Designing a nanobody against a YhbY family RNA-binding protein

Our target is the YhbY family RNA-binding protein of Methylomicrobium lacus: MNSTDKKQLRAEAHSQKPVIMIGQAGLTPAVLAEIEIALDCHELLKVRIRAEREDRQRISQEIIASTGAELIQMIGQIAVLYRSNPEKRIKKEAPIKKSKPKPKPKPKPKPKKDFTNRW

Our starting nanobody, numbered sequentially along its chain, is: DVQLVESGGGLVQAGGSLRVSCAASGRTSSIRDMGWFRQAPGKEREFVAAINVLAGLTYYADSVKGRFTISRDSAKNTVYLQMNSLKPEDTAVYYCAAADRGGGRRRLRPNFYDYWGQGTQVTVSS

Computed backbone of the complex, before any changes:
Amino acid sequence: MNSTDKKQLRAEAHSQKPVIMIGQAGLTPAVLAEIEIALDCHELLKVRIRAEREDRQRISQEIIASTGAELIQMIGQIAVLYRSNPEKRIKKEAPIKKSKPKPKPKPKPKPKKDFTNRW
Amino acid sequence: DVQLVESGGGLVQAGGSLRVSCAASGRTSSIRDMGWFRQAPGKEREFVAAINVLAGLTYYADSVKGRFTISRDSAKNTVYLQMNSLKPEDTAVYYCAAADRGGGRRRLRPNFYDYWGQGTQVTVSS
């Protein structure tokens, strides 16, 4: 992710409240599952990590490793995470494919195998 | 590194059940996602199921939902695929895959995975 994209995500995240809190129990499997679901739904996520600095760093590193999210920003106890969900973009473009395609002007692109498959 | 070995494939009649296993060895503590893909002759490798190792969340292709169940035995670093109500269309080589990172929806794609097994043949007869 380039620096311009990160700047946009930081601005977008600024007004959001933390969606998930990590408290005394730390990063449990249940909390990690919540983070996974939230990233799929929102792509951009604030997590409050109620821990001392060393524990916050350790917890944030494990979240990143386990989810594949990118750490956009850390402000105090708040970690701002981003993970793209391509399914959200495919859903937005589905109505365009209803119309009969017109003759295209472009040559055939590099084959995207089974673009319509749902792997 | 990480090595994956599939087992449990075989011949089964339509409507039957089969369980395939994938044992991971080597540097397994770094694995975050594991999954199953399959490849029928003349077709590309397609996603079947995946599991996030730590959170336990599971993901399935539409064609197998309700029939297949992915599960994991963390003590053995082994992932299972229980295949019920099998159809001739399920005939394929089933490949186990693993990644050192979680990927959300990217785990549906073969190029997300870093490690692959050699595959196990599943044949469903009419």

Nothing here rests on a binding measurement; every structure and every effect is a prediction.

1. We begin with R106E in the binder's CDR3, where Arg106 hydrogen-bonds to the backbone of target Gly68. The R106E form is predicted to grip the target more tightly, so we keep it. The pose shifts and Glu106 finds no steady partner, so contacts don't explain the gain. Perhaps making this arginine-rich loop less positive suits a target with a lysine-rich tail.

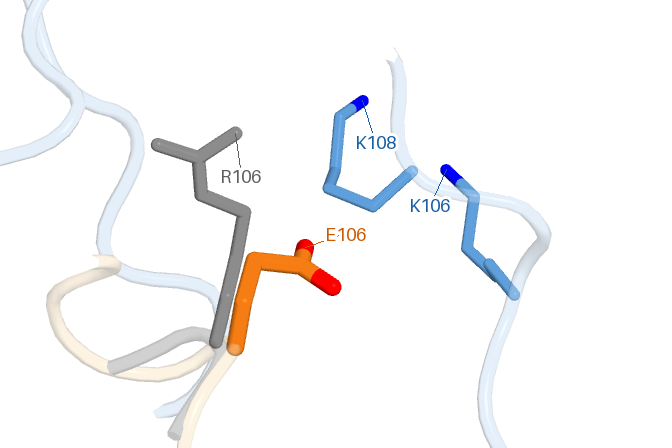
R106E near target Lys106 and Lys108, with the old binder laid onto the new pose, the old side chain gray, the new one orange and target residues blue. Each close-up shows one of several predicted models, with close polar atoms joined by dashes; the discussion ignores those that don't recur across predictions.

2. Next, E106D shortens that same side chain, which has no lasting contact. With E106D, the binder's predicted hold is about unchanged, and Glu106 stays. Asp106 also lacks a partner, and as the pose moves, binder Arg105 leaves target Glu87. Charge may matter more here than length.

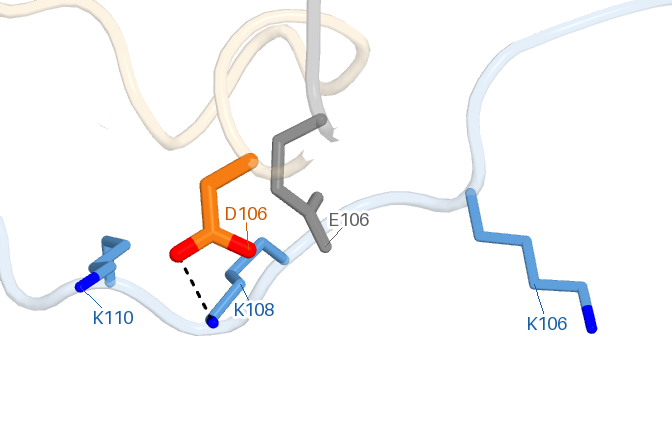
E106D with target Lys106, Lys108 and Lys110.

3. Now take G103T, at a CDR3 glycine that grazes target Thr67 and Arg83. Placed in the best design so far, G103T seems unfavorable to predicted binding, and we drop it. The variant has no reliable pose. A branched side chain may crowd the target or restrict a loop that needs glycine's freedom.

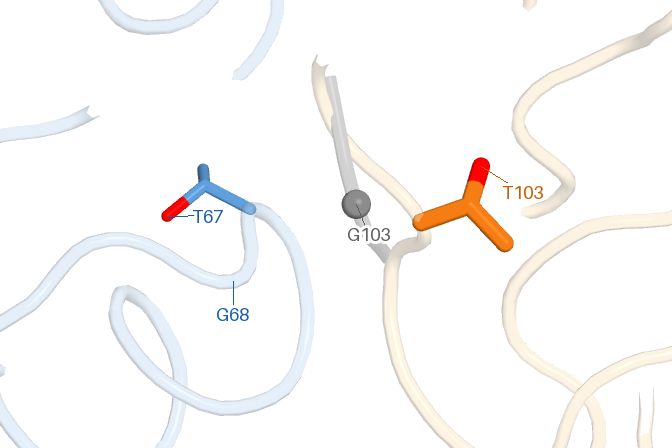
G103T laid onto the earlier design's pose, with target Thr67 and Gly68.

4. R105H/D114N changes two CDR3 residues: Arg105 rests against target Pro86 and Glu87, while Asp114 makes no regular contact. The computed effect on binding is an improvement, and both mutations go forward. In a shifted pose, His105 rests on the same two residues, and Asn114 remains unengaged. A compact ring may sit well against proline, but we can't credit either mutation alone.

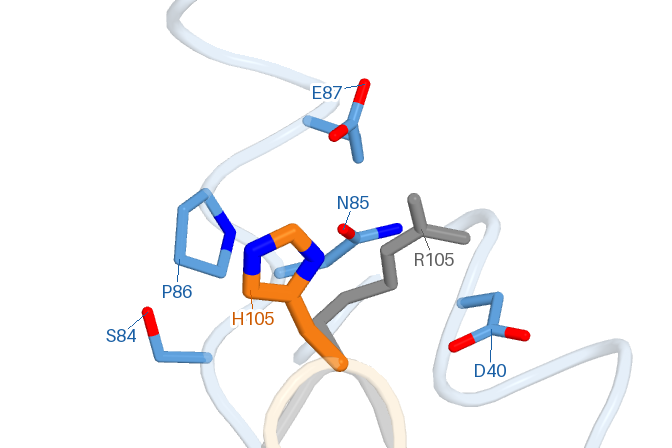
R105H with target Asp40 and the stretch from Ser84 to Glu87.

5. We stay in CDR3 for R101K/R107W. Arg101 brushes target Ala65, and Arg107 forms a salt bridge with target Glu36 while lying near the like charge of target Arg83. Once these mutations are made, the predicted interaction is severely undermined, so neither is kept. No trustworthy pose emerges. Tryptophan may be too bulky, or Glu36 may miss having a positive partner, though R101K could also contribute.

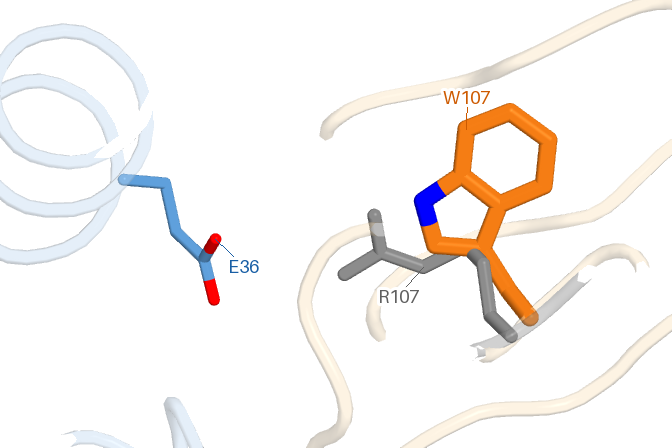
R107W with target Glu36.

6. In L57F/R101L, we change CDR2's Leu57, which lies against Ala33 and Glu36 on a target helix, along with Arg101 and its light contact with target Ala65. This variant falls far short of the best design so far in predicted binding and is set aside. It can't be placed on the target with confidence, and this pair alone doesn't tell us which mutation is responsible.

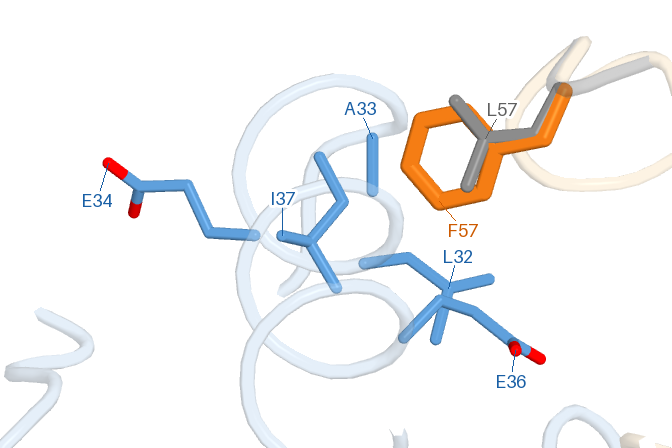
L57F laid onto the earlier design's pose, with target Leu32, Ala33, Glu34, Glu36 and Ile37.

7. Here is L57F by itself, again replacing the leucine against target Ala33 and Glu36. The L57F form is expected to grip far less tightly, so Leu57 stays. Again there is no dependable pose. This mutation is enough to account for the previous result, which leaves the effect of R101L unknown. Both side chains are hydrophobic, so shape is the likely problem: a rigid ring may not fit against the helix as leucine does.

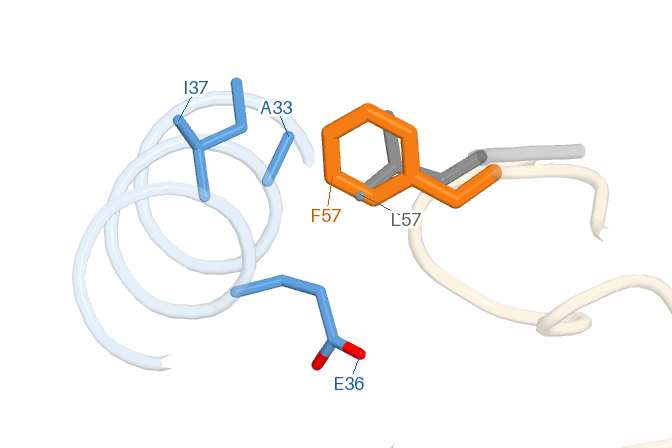
L57F with target Ala33, Glu36 and Ile37.

8. N52Q lengthens a CDR2 side chain that, in the best design so far, hydrogen-bonds to target Glu36. With N52Q, the modelled hold tightens, and we carry it forward. Gln52 bonds instead to the backbone of target Ser66. The extra methylene probably lets the same amide group reach that backbone comfortably.

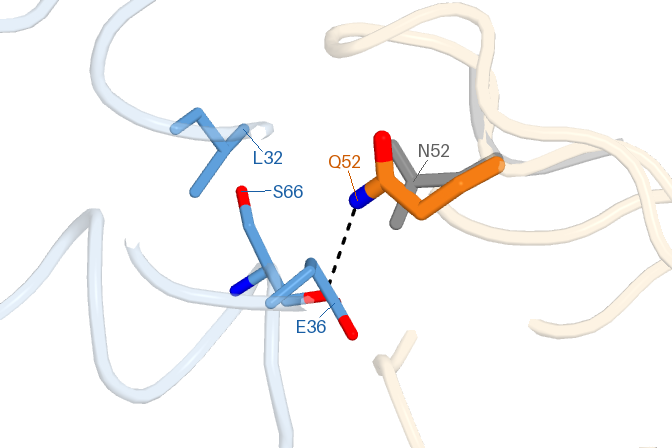
N52Q with target Leu32, Glu36 and Ser66.

9. Now consider R32Y/Q52K/R107L/L108R. In CDR1, Arg32 pairs with target Glu62 and leans on Ala65 and Ser66. Binder Gln52 bonds to the Ser66 backbone, Arg107 pairs with target Glu36 near Arg83, and Leu108 skims target Glu87. Together, the mutations appear favorable to predicted binding, and all four are kept. The pose shifts, and Tyr32 covers Ala65 and Ser66 without the salt bridge. Lys52 keeps the backbone bond while packing against Glu36 and forming a salt bridge with it, although it too lies near Arg83. Leu107 has no stable contact, and Arg108 pairs with Glu87. So Glu36 changes partners and Glu87 gains a countercharge, which plausibly helps, though no mutation is tested alone.

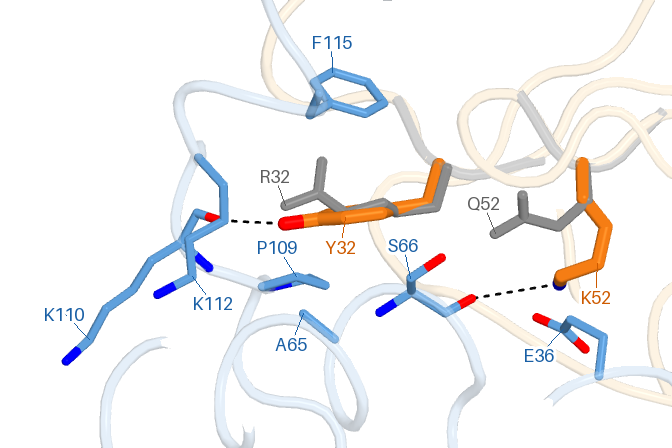
R32Y and Q52K, with the old binder laid onto the new pose and target residues including Glu36, Ala65 and Ser66.

10. Back in CDR3, D100E/G102R alters Asp100, which has no steady partner, and Gly102, whose backbone hydrogen-bonds to that of target Ala65. The predicted effect on binding is a large reduction, and we discard both. We get no credible pose. With the backbones so close, there may be no room for arginine, but D100E could share the blame.

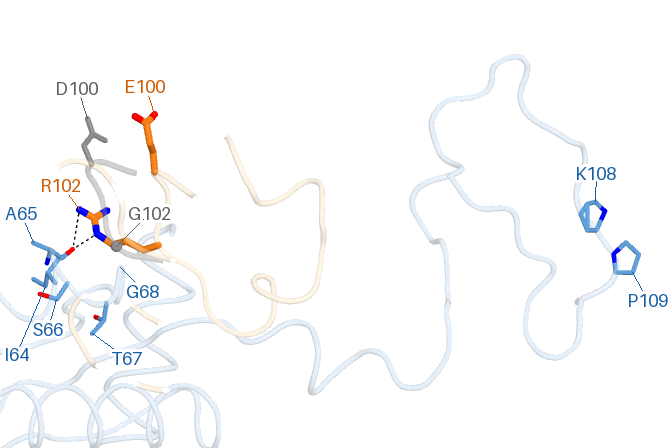
G102R and D100E, with target Ile64 through Gly68, Lys108 and Pro109.

11. G102V/Y115E replaces that same backbone-bonded glycine, plus CDR3's Tyr115, which has no persistent target contact. Once they are made, the computed interaction is greatly weakened, and neither goes forward. The pose is again uncertain. Two quite different replacements suggest that position 102 needs glycine, although each comes with a second mutation.

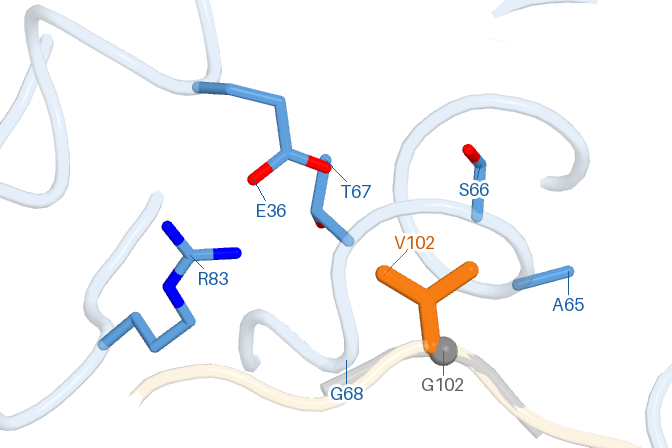
G102V laid onto the earlier design's pose, with target Glu36, Ala65 through Gly68, and Arg83.

12. I31V trims a CDR1 residue that makes no consistent contact. In predicted binding, this variant performs much like the best design so far, and we retain Ile31. Val31 is equally unengaged. The pose moves and binder Arg108 loses its salt bridge to target Glu87, hinting that this bridge is not essential.

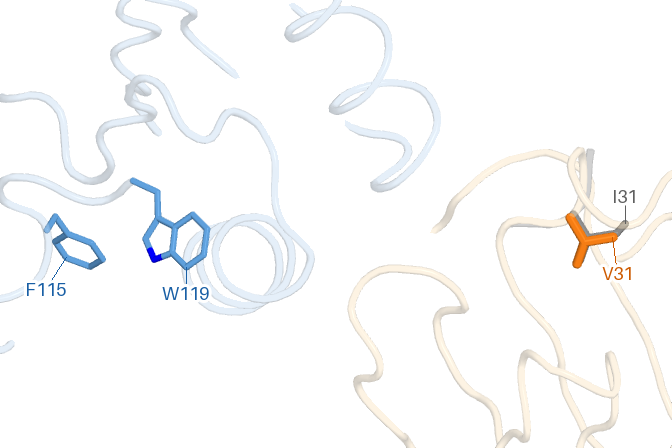
I31V with target Phe115 and Trp119.

13. Next comes K52N/L54I/D100L/R108L. Lys52 engages target Glu36 and Ser66, CDR2's Leu54 rests on target Leu32, Asp100 has no steady partner, and Arg108 pairs with target Glu87. This form is predicted to grip much less tightly, so it is dropped. In a shifted pose, Asn52 only grazes Leu32, Glu36 and Ser66, Ile54 still meets Leu32, and neither new leucine holds a contact. Binder Gly102 gains a backbone bond to target Gly68. Losing lysine's reach and both salt bridges probably outweighs that, though the mutations aren't separated.

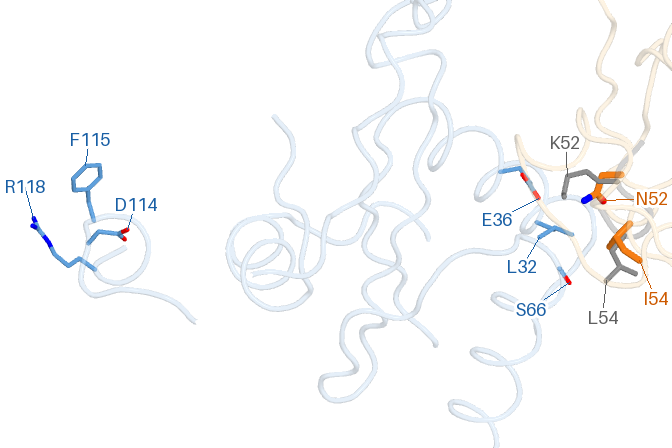
K52N and L54I, with target residues including Leu32, Glu36 and Ser66.

14. G103E/G104W adds side chains to two CDR3 glycines. Gly103 lightly touches target Glu36, Ser66 through Gly68, and Arg83, while Gly104 brushes Thr67 and Arg83. With this pair, the predicted hold loosens sharply, and both glycines stay. Glu103 makes only glancing contacts, Trp104 lies against target Asp40, Arg83 and Asn85, and binder Gly102 gains a backbone bond to target Gly68. But the pose shifts, and binder His105 and Arg108 both lose target Glu87. The added bulk may displace the loop, costing more than the new contacts provide.

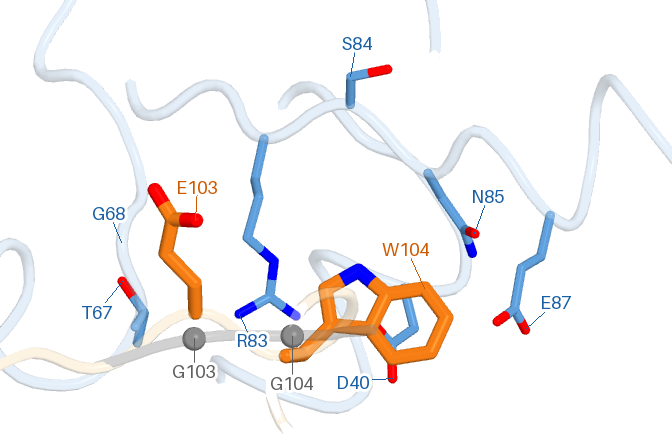
G104W and G103E, with the old binder laid onto the new pose and target residues including Asp40, Arg83, Asn85 and Glu87.

15. Y32M/M34V/K52N/R108S touches all three loops. Tyr32 covers target Ala65 and Ser66, CDR1's Met34 has no steady contact, Lys52 holds target Glu36 and Ser66, and Arg108 pairs with target Glu87. The combination seems highly unfavorable to predicted binding, and we keep none of it. No convincing pose is found. As in variant 13, both salt-bridging side chains are gone, a plausible cause, though the CDR1 mutations may matter too.

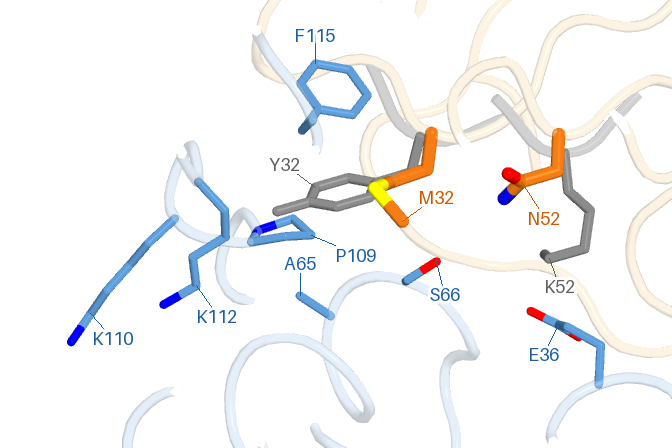
Y32M and K52N laid onto the earlier design's pose, with target residues including Glu36, Ala65 and Ser66.

Our best design overall is variant 9, carrying R32Y/N52K/R105H/R106E/R107L/L108R/D114N relative to the start. It is predicted to bind far better than the starting nanobody, with a confidently modelled interface.

Its sequence is: DVQLVESGGGLVQAGGSLRVSCAASGRTSSIYDMGWFRQAPGKEREFVAAIKVLAGLTYYADSVKGRFTISRDSAKNTVYLQMNSLKPEDTAVYYCAAADRGGGHELRRPNFYNYWGQGTQVTVSS

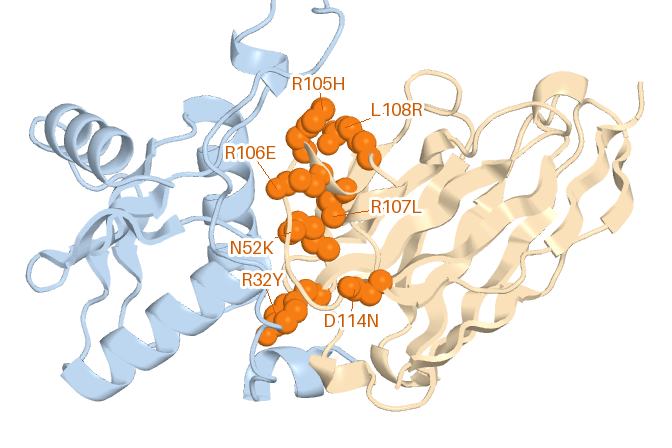
The whole final complex, with the target pale blue, the binder pale orange and side chains that differ from the start as orange spheres.

So what does this target want? Along its helix from Leu32 to Asp40, the predictions favor modest hydrophobic side chains: binder Leu54, Ala55 and Leu57 cover target Leu32, Ala33, Glu36 and Ile37, while binder Tyr59 hydrogen-bonds to Asp40. At binder position 52 they favor a long side chain that donates a hydrogen bond to the target's Ser66 backbone, with lysine also pairing with Glu36. Target Ala65 and Ser66 accept the ring of binder Tyr32 and the close backbone of Gly102. Target Pro86 and Glu87 accept binder His105, with Arg108 adding a possibly dispensable salt bridge. At binder position 106, an acidic residue is favored over arginine, even without a steady contact.

The predictions argue most directly against phenylalanine at binder position 57 and threonine at 103. From combined mutations, and so less certainly, they also discourage adding bulk anywhere from Gly102 to Gly104, placing tryptophan at 107, or removing the positive charges at 52 and 108 together.